How do you get a small helical protein to hold on to a surface made largely of loops? That was the problem posed by this site on a hydrolase from Thermogymnomonas acidicola, where greasy side chains lay among charged ones and exposed stretches of backbone.

The target sequence was: MSSFSVFQRSDCVFCRISKGEQEAAVILKEDGVVAFMDHAPVEPGHLLVVPEGHFENIFDIDMLAFLKVQSVAKKLARSAMVAMGADAVNIGQNNGPCANQVVMHYHLHVIPRWCDRQLQWGRRRVMLEELRETADKIREQLHRDWGDHVVEDIVLE

We began with this 78-residue minibinder: GKYRFRNPREAAEFAKRMLAEYGLPVESRSDIRQLAVIFKHGTDEEIDAINEAARRGPRALARELRKVARRIEEERWQ

In silico complex, binder last:
């Protein structure tokens, strides 16, 4: 029985960011991984790590792409925390609409946290110029911490 | 508003019923997840426009769904 789609989805906002067709404050684009600032951050320095390829969620991303995204998020957790002067980091993901996934392109959230900040406000849109300044700080820290080649060479058997 | 859903499952179920009335059944899990998002976060006007597009046929429906999905995705990066 063949599959049939009611509508065609040619690309999504994260696909467009990955291809440079949508403006974003990009931190890293390397070897199938793209990282960029969330445009309506929950906390200063809130960033996203995505595979360049379009996988909708954790259940359909292939293992190599998944591992690369996790590896970069691990490195960015340290570098974002240091660059932002934060005390901690949340890492999370939403897999499916009932888990509050809105963009159906697999992505990890990396969110710097401070012990004395109250998180009672909703998301607020931040201007692209400000996001790019924050992205620059995080990228500079990322390269200080991990060098110019961030994505691991992962070999699966 | 006119379209209020408690959760994305209810939004998807409504969307499937609406489309089924025009002979446009939805079977793809990916399409169902997209409909859940579109109907949960779409405005009354956007959902009315989707209903009108569905009446016109699958090409009009796909264009309207894509338009609404793009608006939602540009505002919400969850």
């Amino acid at each position: 029985m063949s599959s049939f789609s009611v509508f065609q989805r040619s690309d999504c906002v994260f696909c467009r960011i990955s291809k440079g067709e949508q403006e974003a404050a990009v931190i890293l684009k390397e070897d199938g991984v793209v990282a960029f600032m969330d445009h309506a951050p929950v906390e200063p320095g809130h960033l996203l790590v995505v595979p360049e390829g379009h996988f909708e969620n954790i259940f359909d991303i292939d293992m190599l792409a998944f591992l690369k995204v996790q590896s970069v998020a691990k490195k960015l957790a340290r570098s974002a925390m240091v660059a932002m002067g934060a005390d901690a980091v949340n890492i999370g993901q939403n897999n499916g609409p009932c888990a509050n996934q809105v963009v159906m392109h697999y992505h990890l959230h990396v969110i710097p946290r401070w012990c004395d900040r109250q998180l009672q406000w909703g998301r607020r849109r931040v201007m692209l110029e400000e996001l790019r300044e924050t992205a620059d700080k995080i990228r500079e820290q990322l390269h200080r911490d991990w060098g110019d080649h961030v994505v691991e060479d992962i070999v699966l058997e | 508003g006119k379209y209020r859903f408690r959760n994305p499952r209810e939004a998807a179920e409504f969307a499937k019923r609406m489309l089924a009335e025009y002979g446009l059944p939805v079977e793809s899990r990916s399409d169902i997840r997209q409909l859940a998002v579109i109907f949960k976060h779409g405005t009354d006007e956007e959902i009315d426009a989707i209903n009108e597009a569905a009446r016109r046929g699958p090409r009009a429906l796909a264009r309207e769904l894509r338009k609404v999905a793009r608006r939602i995705e540009e505002e919400r990066w969850q």

Its second helix lay against the target's F7, P97 and M104, its fourth helix ran past the target's D11 and V13, and its tail set W77 among the target's F14, I17, F36 and L48. Nobody measured binding here; every structure and effect came from a predictive model. Each mutation was made on the running best, initially this design.

## Mutant 1: E75D

E75D shortened an acid on the fourth helix that only grazed the target's H39. Judged against the running best, the predicted hold was neither firmer nor looser. Aspartate grazed the same histidine, suggesting that length mattered little here. The starting design stayed.

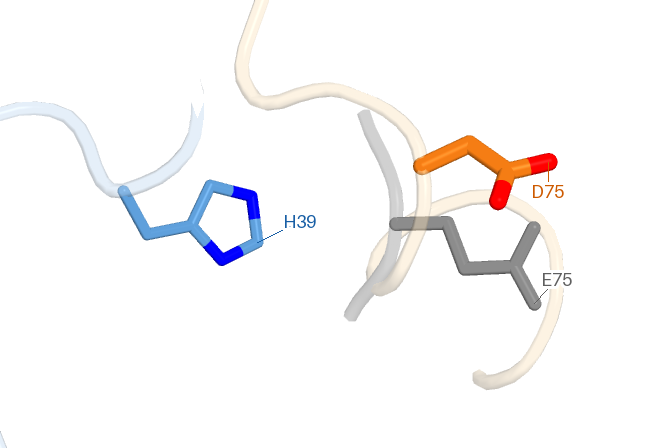
E75D beside the target's H39, with the old side chain gray, the new one orange and target residues blue. Throughout, dashed lines are the polar contacts of just the one model drawn; the text goes by what most predictions agree on, which may be fewer bonds.

## Mutant 2: R76M

R76M changed a tail residue that rested on the target's V102. In predicted binding, the advantage went to the mutant, which became the running best. Methionine kept that contact, and the binder's Q78 gained one with the target's R123. An uncharged, greasy chain probably suited the valine better.

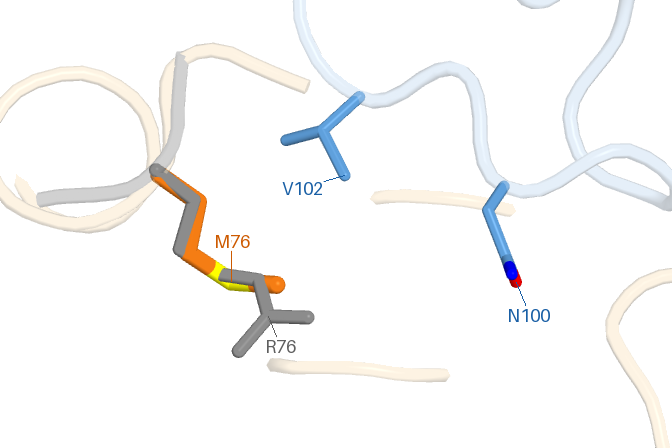
R76M with the target's N100 and V102.

## Mutant 3: V26F

V26F enlarged a loop residue that brushed the target's V6. The prediction was a much looser binder. The ring found no lasting partner on the target, and its bulk may have distorted the binder's loop.

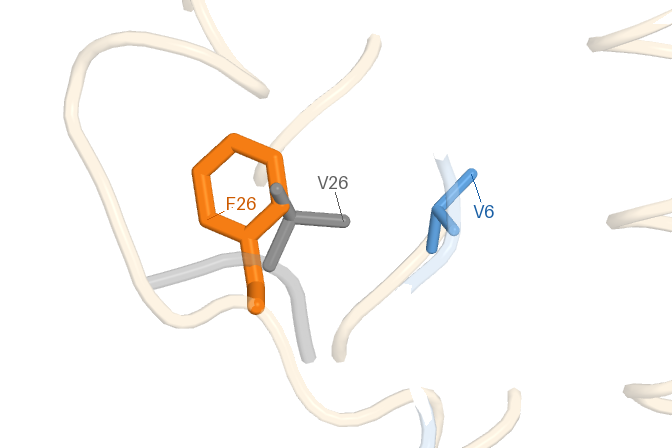
V26F near the target's V6.

## Mutant 4: V26E

V26E put a charge on that same spot by the target's V6. The computed result was a heavy loss in binding, and the model could not place the binder reliably. Taken with phenylalanine, this suggested that the loop needed something compact and nonpolar.

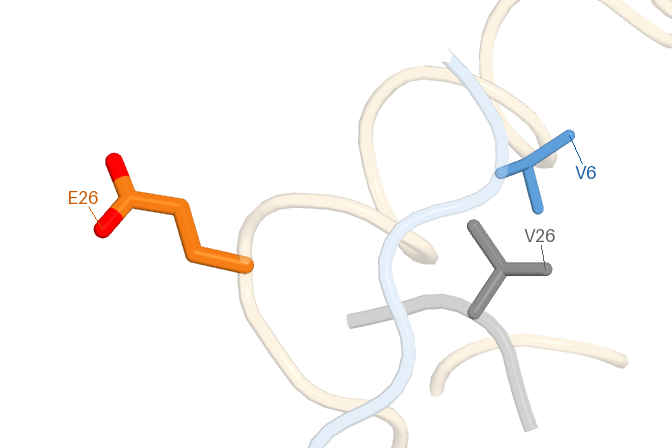
V26E, laid onto the earlier design's pose, near the target's V6.

## Mutant 5: A49E

A49E added an acid to the third helix, where alanine made no regular contact with the target. Predicted binding remained comparable. Glutamate also stayed clear of the target, presumably explaining the tolerance, and the running best was unchanged.

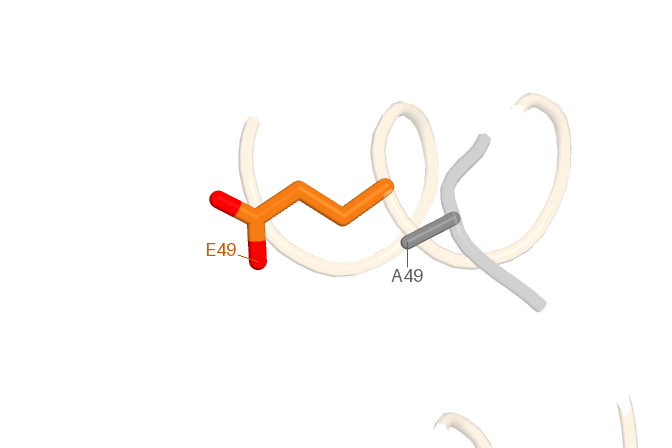
A49E, with no target residue close enough to draw.

## Mutant 6: Q78G

Q78G removed the binder's last side chain. Glutamine had leaned on the target's V102 and R123, while its backbone hydrogen-bonded to the target's V102, V103 and H107. The modelled hold became far looser. Glycine kept those bonds but lost the packing, so the side chain apparently mattered, perhaps also by limiting the tail's flexibility.

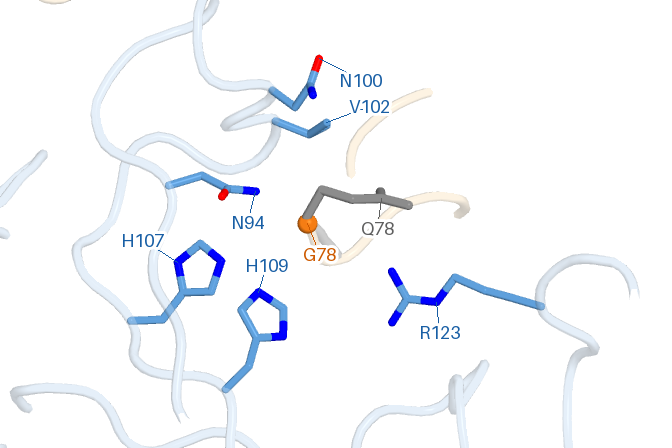
Q78G among target residues including V102, H107 and R123.

## Mutant 7: A36D

A36D changed a second-helix alanine that sat against the target's P97. On computed binding, the running best won by a wide margin. No trustworthy pose emerged; pressing a carboxylate against proline would probably strip away its water without supplying a hydrogen-bond donor.

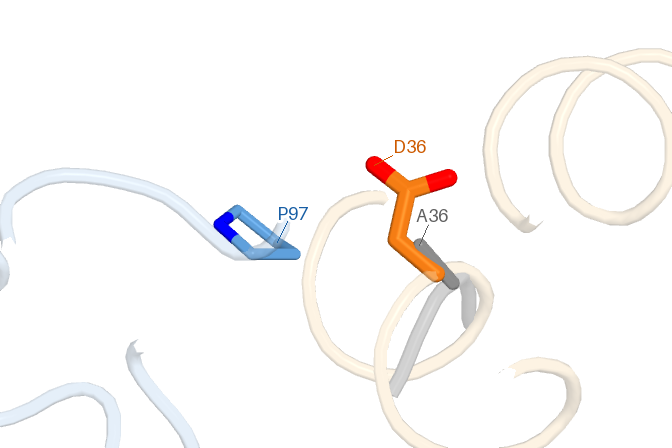
A36D next to the target's P97.

## Mutant 8: R70A

R70A trimmed a fourth-helix arginine that formed a salt bridge with the target's D11 but also lay near the target's positively charged R16. This was expected to make a looser binder. Alanine touched neither, so the bridge was likely worth more than the repulsion cost.

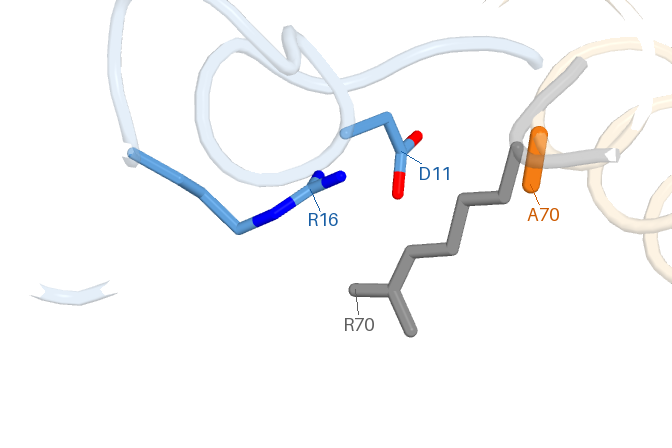
R70A with the target's D11 and R16.

## Mutant 9: R33D

R33D reversed a charge on the second helix, where arginine paired with the target's E56 and lay across its P97 and M104. The result was a predicted gain in binding, and this mutant, still carrying R76M, became the running best. Aspartate kept both packing contacts and gave up the salt bridge. The contacts did not explain the gain, but that bridge was evidently dispensable.

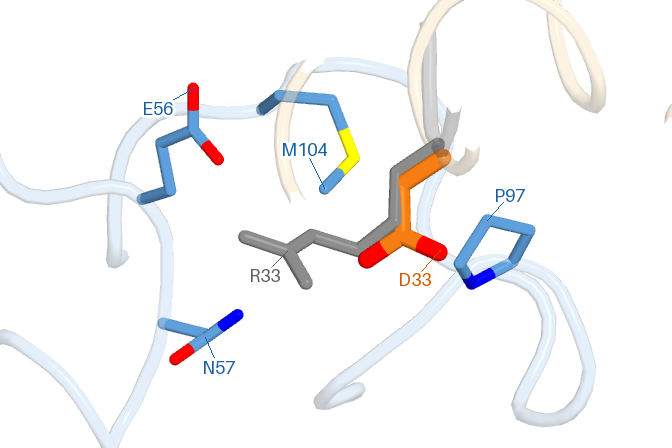
R33D with the target's E56, N57, P97 and M104.

## Mutant 10: I38T

I38T put a smaller, polar residue where a second-helix isoleucine met the target's F7. Modelled binding deteriorated sharply, leaving the pose uncertain. Threonine keeps the branched shape, so the likely trouble was less hydrocarbon, and a hydroxyl, against the aromatic ring.

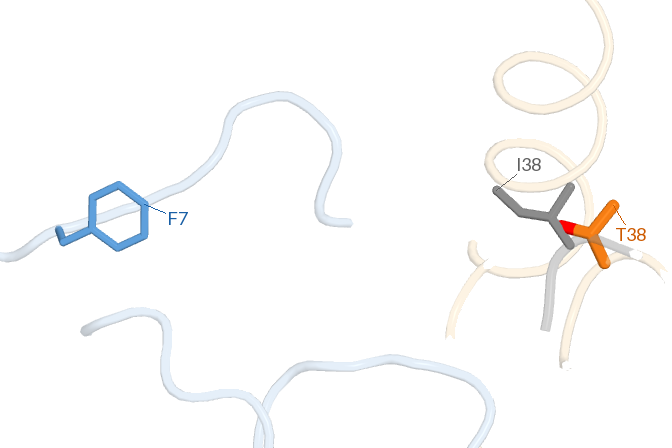
I38T beside the target's F7.

## Mutant 11: P58M

P58M replaced a fourth-helix proline that touched the target's F4. Against the running best, the predicted grip was much weaker. Methionine, though hydrophobic, made no persistent target contact. Proline's rigid ring may have both fitted the phenylalanine and set the shape of the helix.

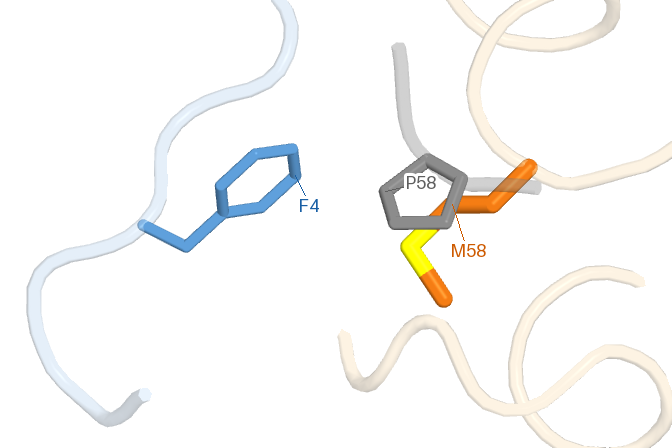
P58M near the target's F4.

## Mutant 12: L35Y

L35Y swapped another second-helix neighbour of the target's F7 for an aromatic residue. The binding prediction strongly favored the running best. Tyrosine did not settle on the target, and the binder's Q34 and I38 lost F7 too. The larger ring probably disrupted the whole cluster.

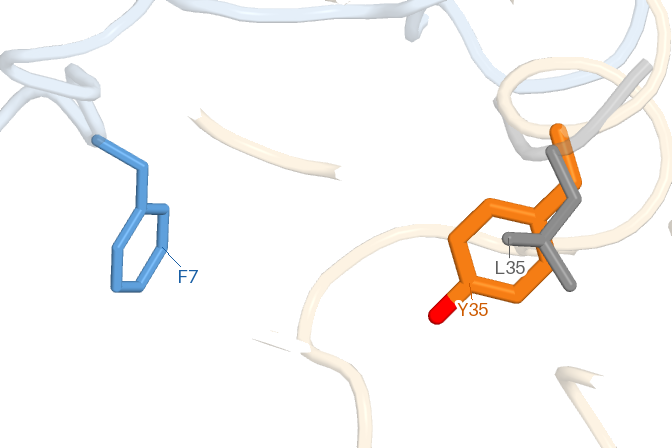
L35Y beside the target's F7.

## Mutant 13: P8S

P8S altered a first-helix proline that nestled against the target's P97 and C98. It was predicted to make a far looser binder. Serine kept both contacts and even added a hydrogen bond to the backbone of the target's P97. The contacts thus offered little explanation; lost rigidity was one possibility.

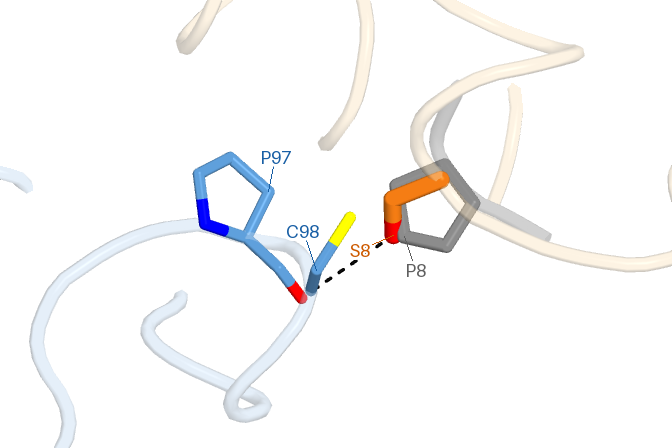
P8S with the target's P97 and C98.

## Mutant 14: D31Y

D31Y replaced a second-helix aspartate that hydrogen-bonded to the target's S5 and fitted against its S5 and F7. The computed outcome was a large loss in binding, with no dependable placement of the binder. A bulky ring likely could not stand in for that short hydrogen-bond acceptor.

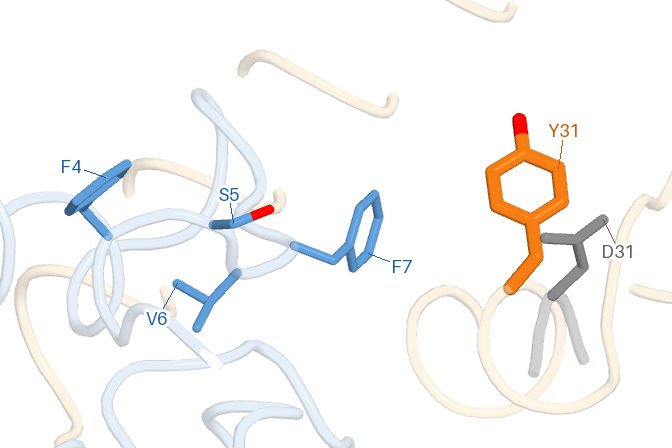
D31Y along the target's F4, S5, V6 and F7.

## Mutant 15: E74K

E74K reversed a fourth-helix charge that, in the running best, only skimmed the target's H39 and R125. Predicted binding fell steeply. Lysine skimmed the same pair, so direct contacts did not account for it, though repulsion from the target's R125 and R16 was plausible.

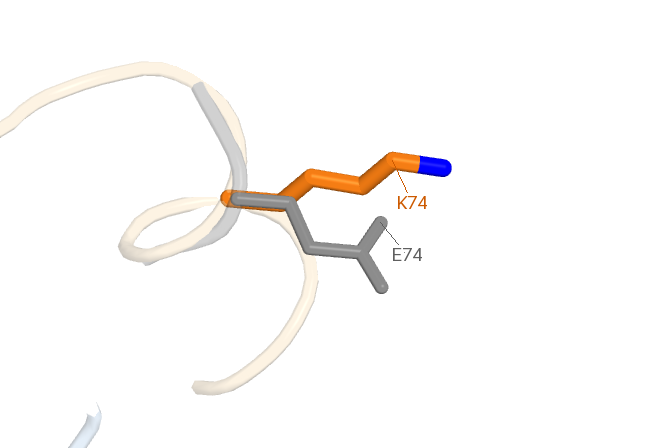
E74K, with no target residue near enough to be shown.

## Mutant 16: E73K

E73K changed a fourth-helix glutamate that lay on the target's V13 and hydrogen-bonded to its backbone. Compared with the running best, the modelled hold was far looser. Lysine left that valine and touched the target's V103 instead. Its charged amine cannot accept a hydrogen bond, which probably cost the binder an anchor.

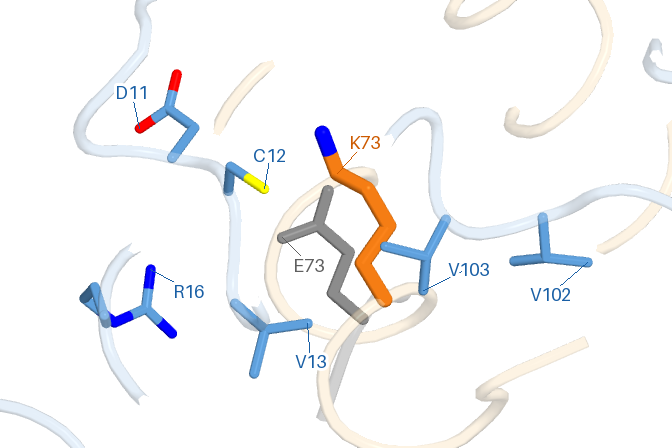
E73K among target residues including V13, R16 and V103.

## What the target wanted

The overall best was R76M+R33D, with a confidently modelled interface and predicted binding far better than at the start: GKYRFRNPREAAEFAKRMLAEYGLPVESRSDIDQLAVIFKHGTDEEIDAINEAARRGPRALARELRKVARRIEEEMWQ

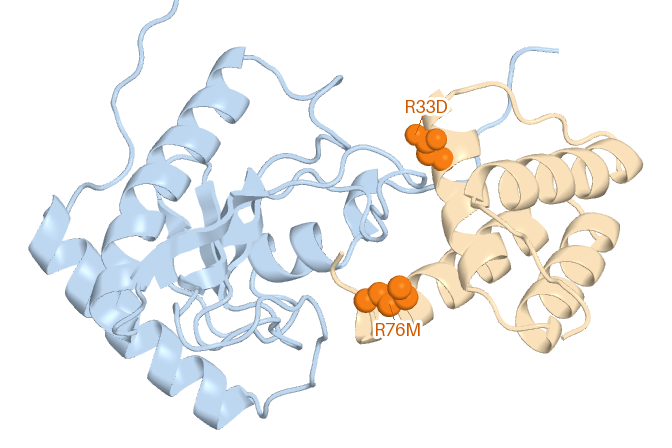
The final complex, with the target pale blue, the binder pale orange and the mutated side chains, D33 and M76, as orange spheres.

So what did the predictions favor? Along the binder's second helix, they favored aliphatic L35 and I38 against the target's F7, small A36 against its P97, and short D31 bonding to its S5. At binder position 33, aspartate beat arginine, for reasons that stayed unclear. The binder's P8, P58 and V26 were best left alone.

On the binder's fourth helix, the predictions favored R70 facing the target's D11, an acceptor at 73 for the backbone of the target's V13, and glutamate over lysine at 74. In the tail, they favored nonpolar M76 on the target's V102, and Q78 with its side chain intact. The binder's W77 touched a broad, mostly hydrophobic patch, but was never varied. Binder positions 49 and 75 each tolerated the one change tried.

The things to avoid, by these predictions, were bulky rings at binder positions 26, 31 and 35, polar replacements at 8, 26, 36 and 38, and positive charge at 73 and 74.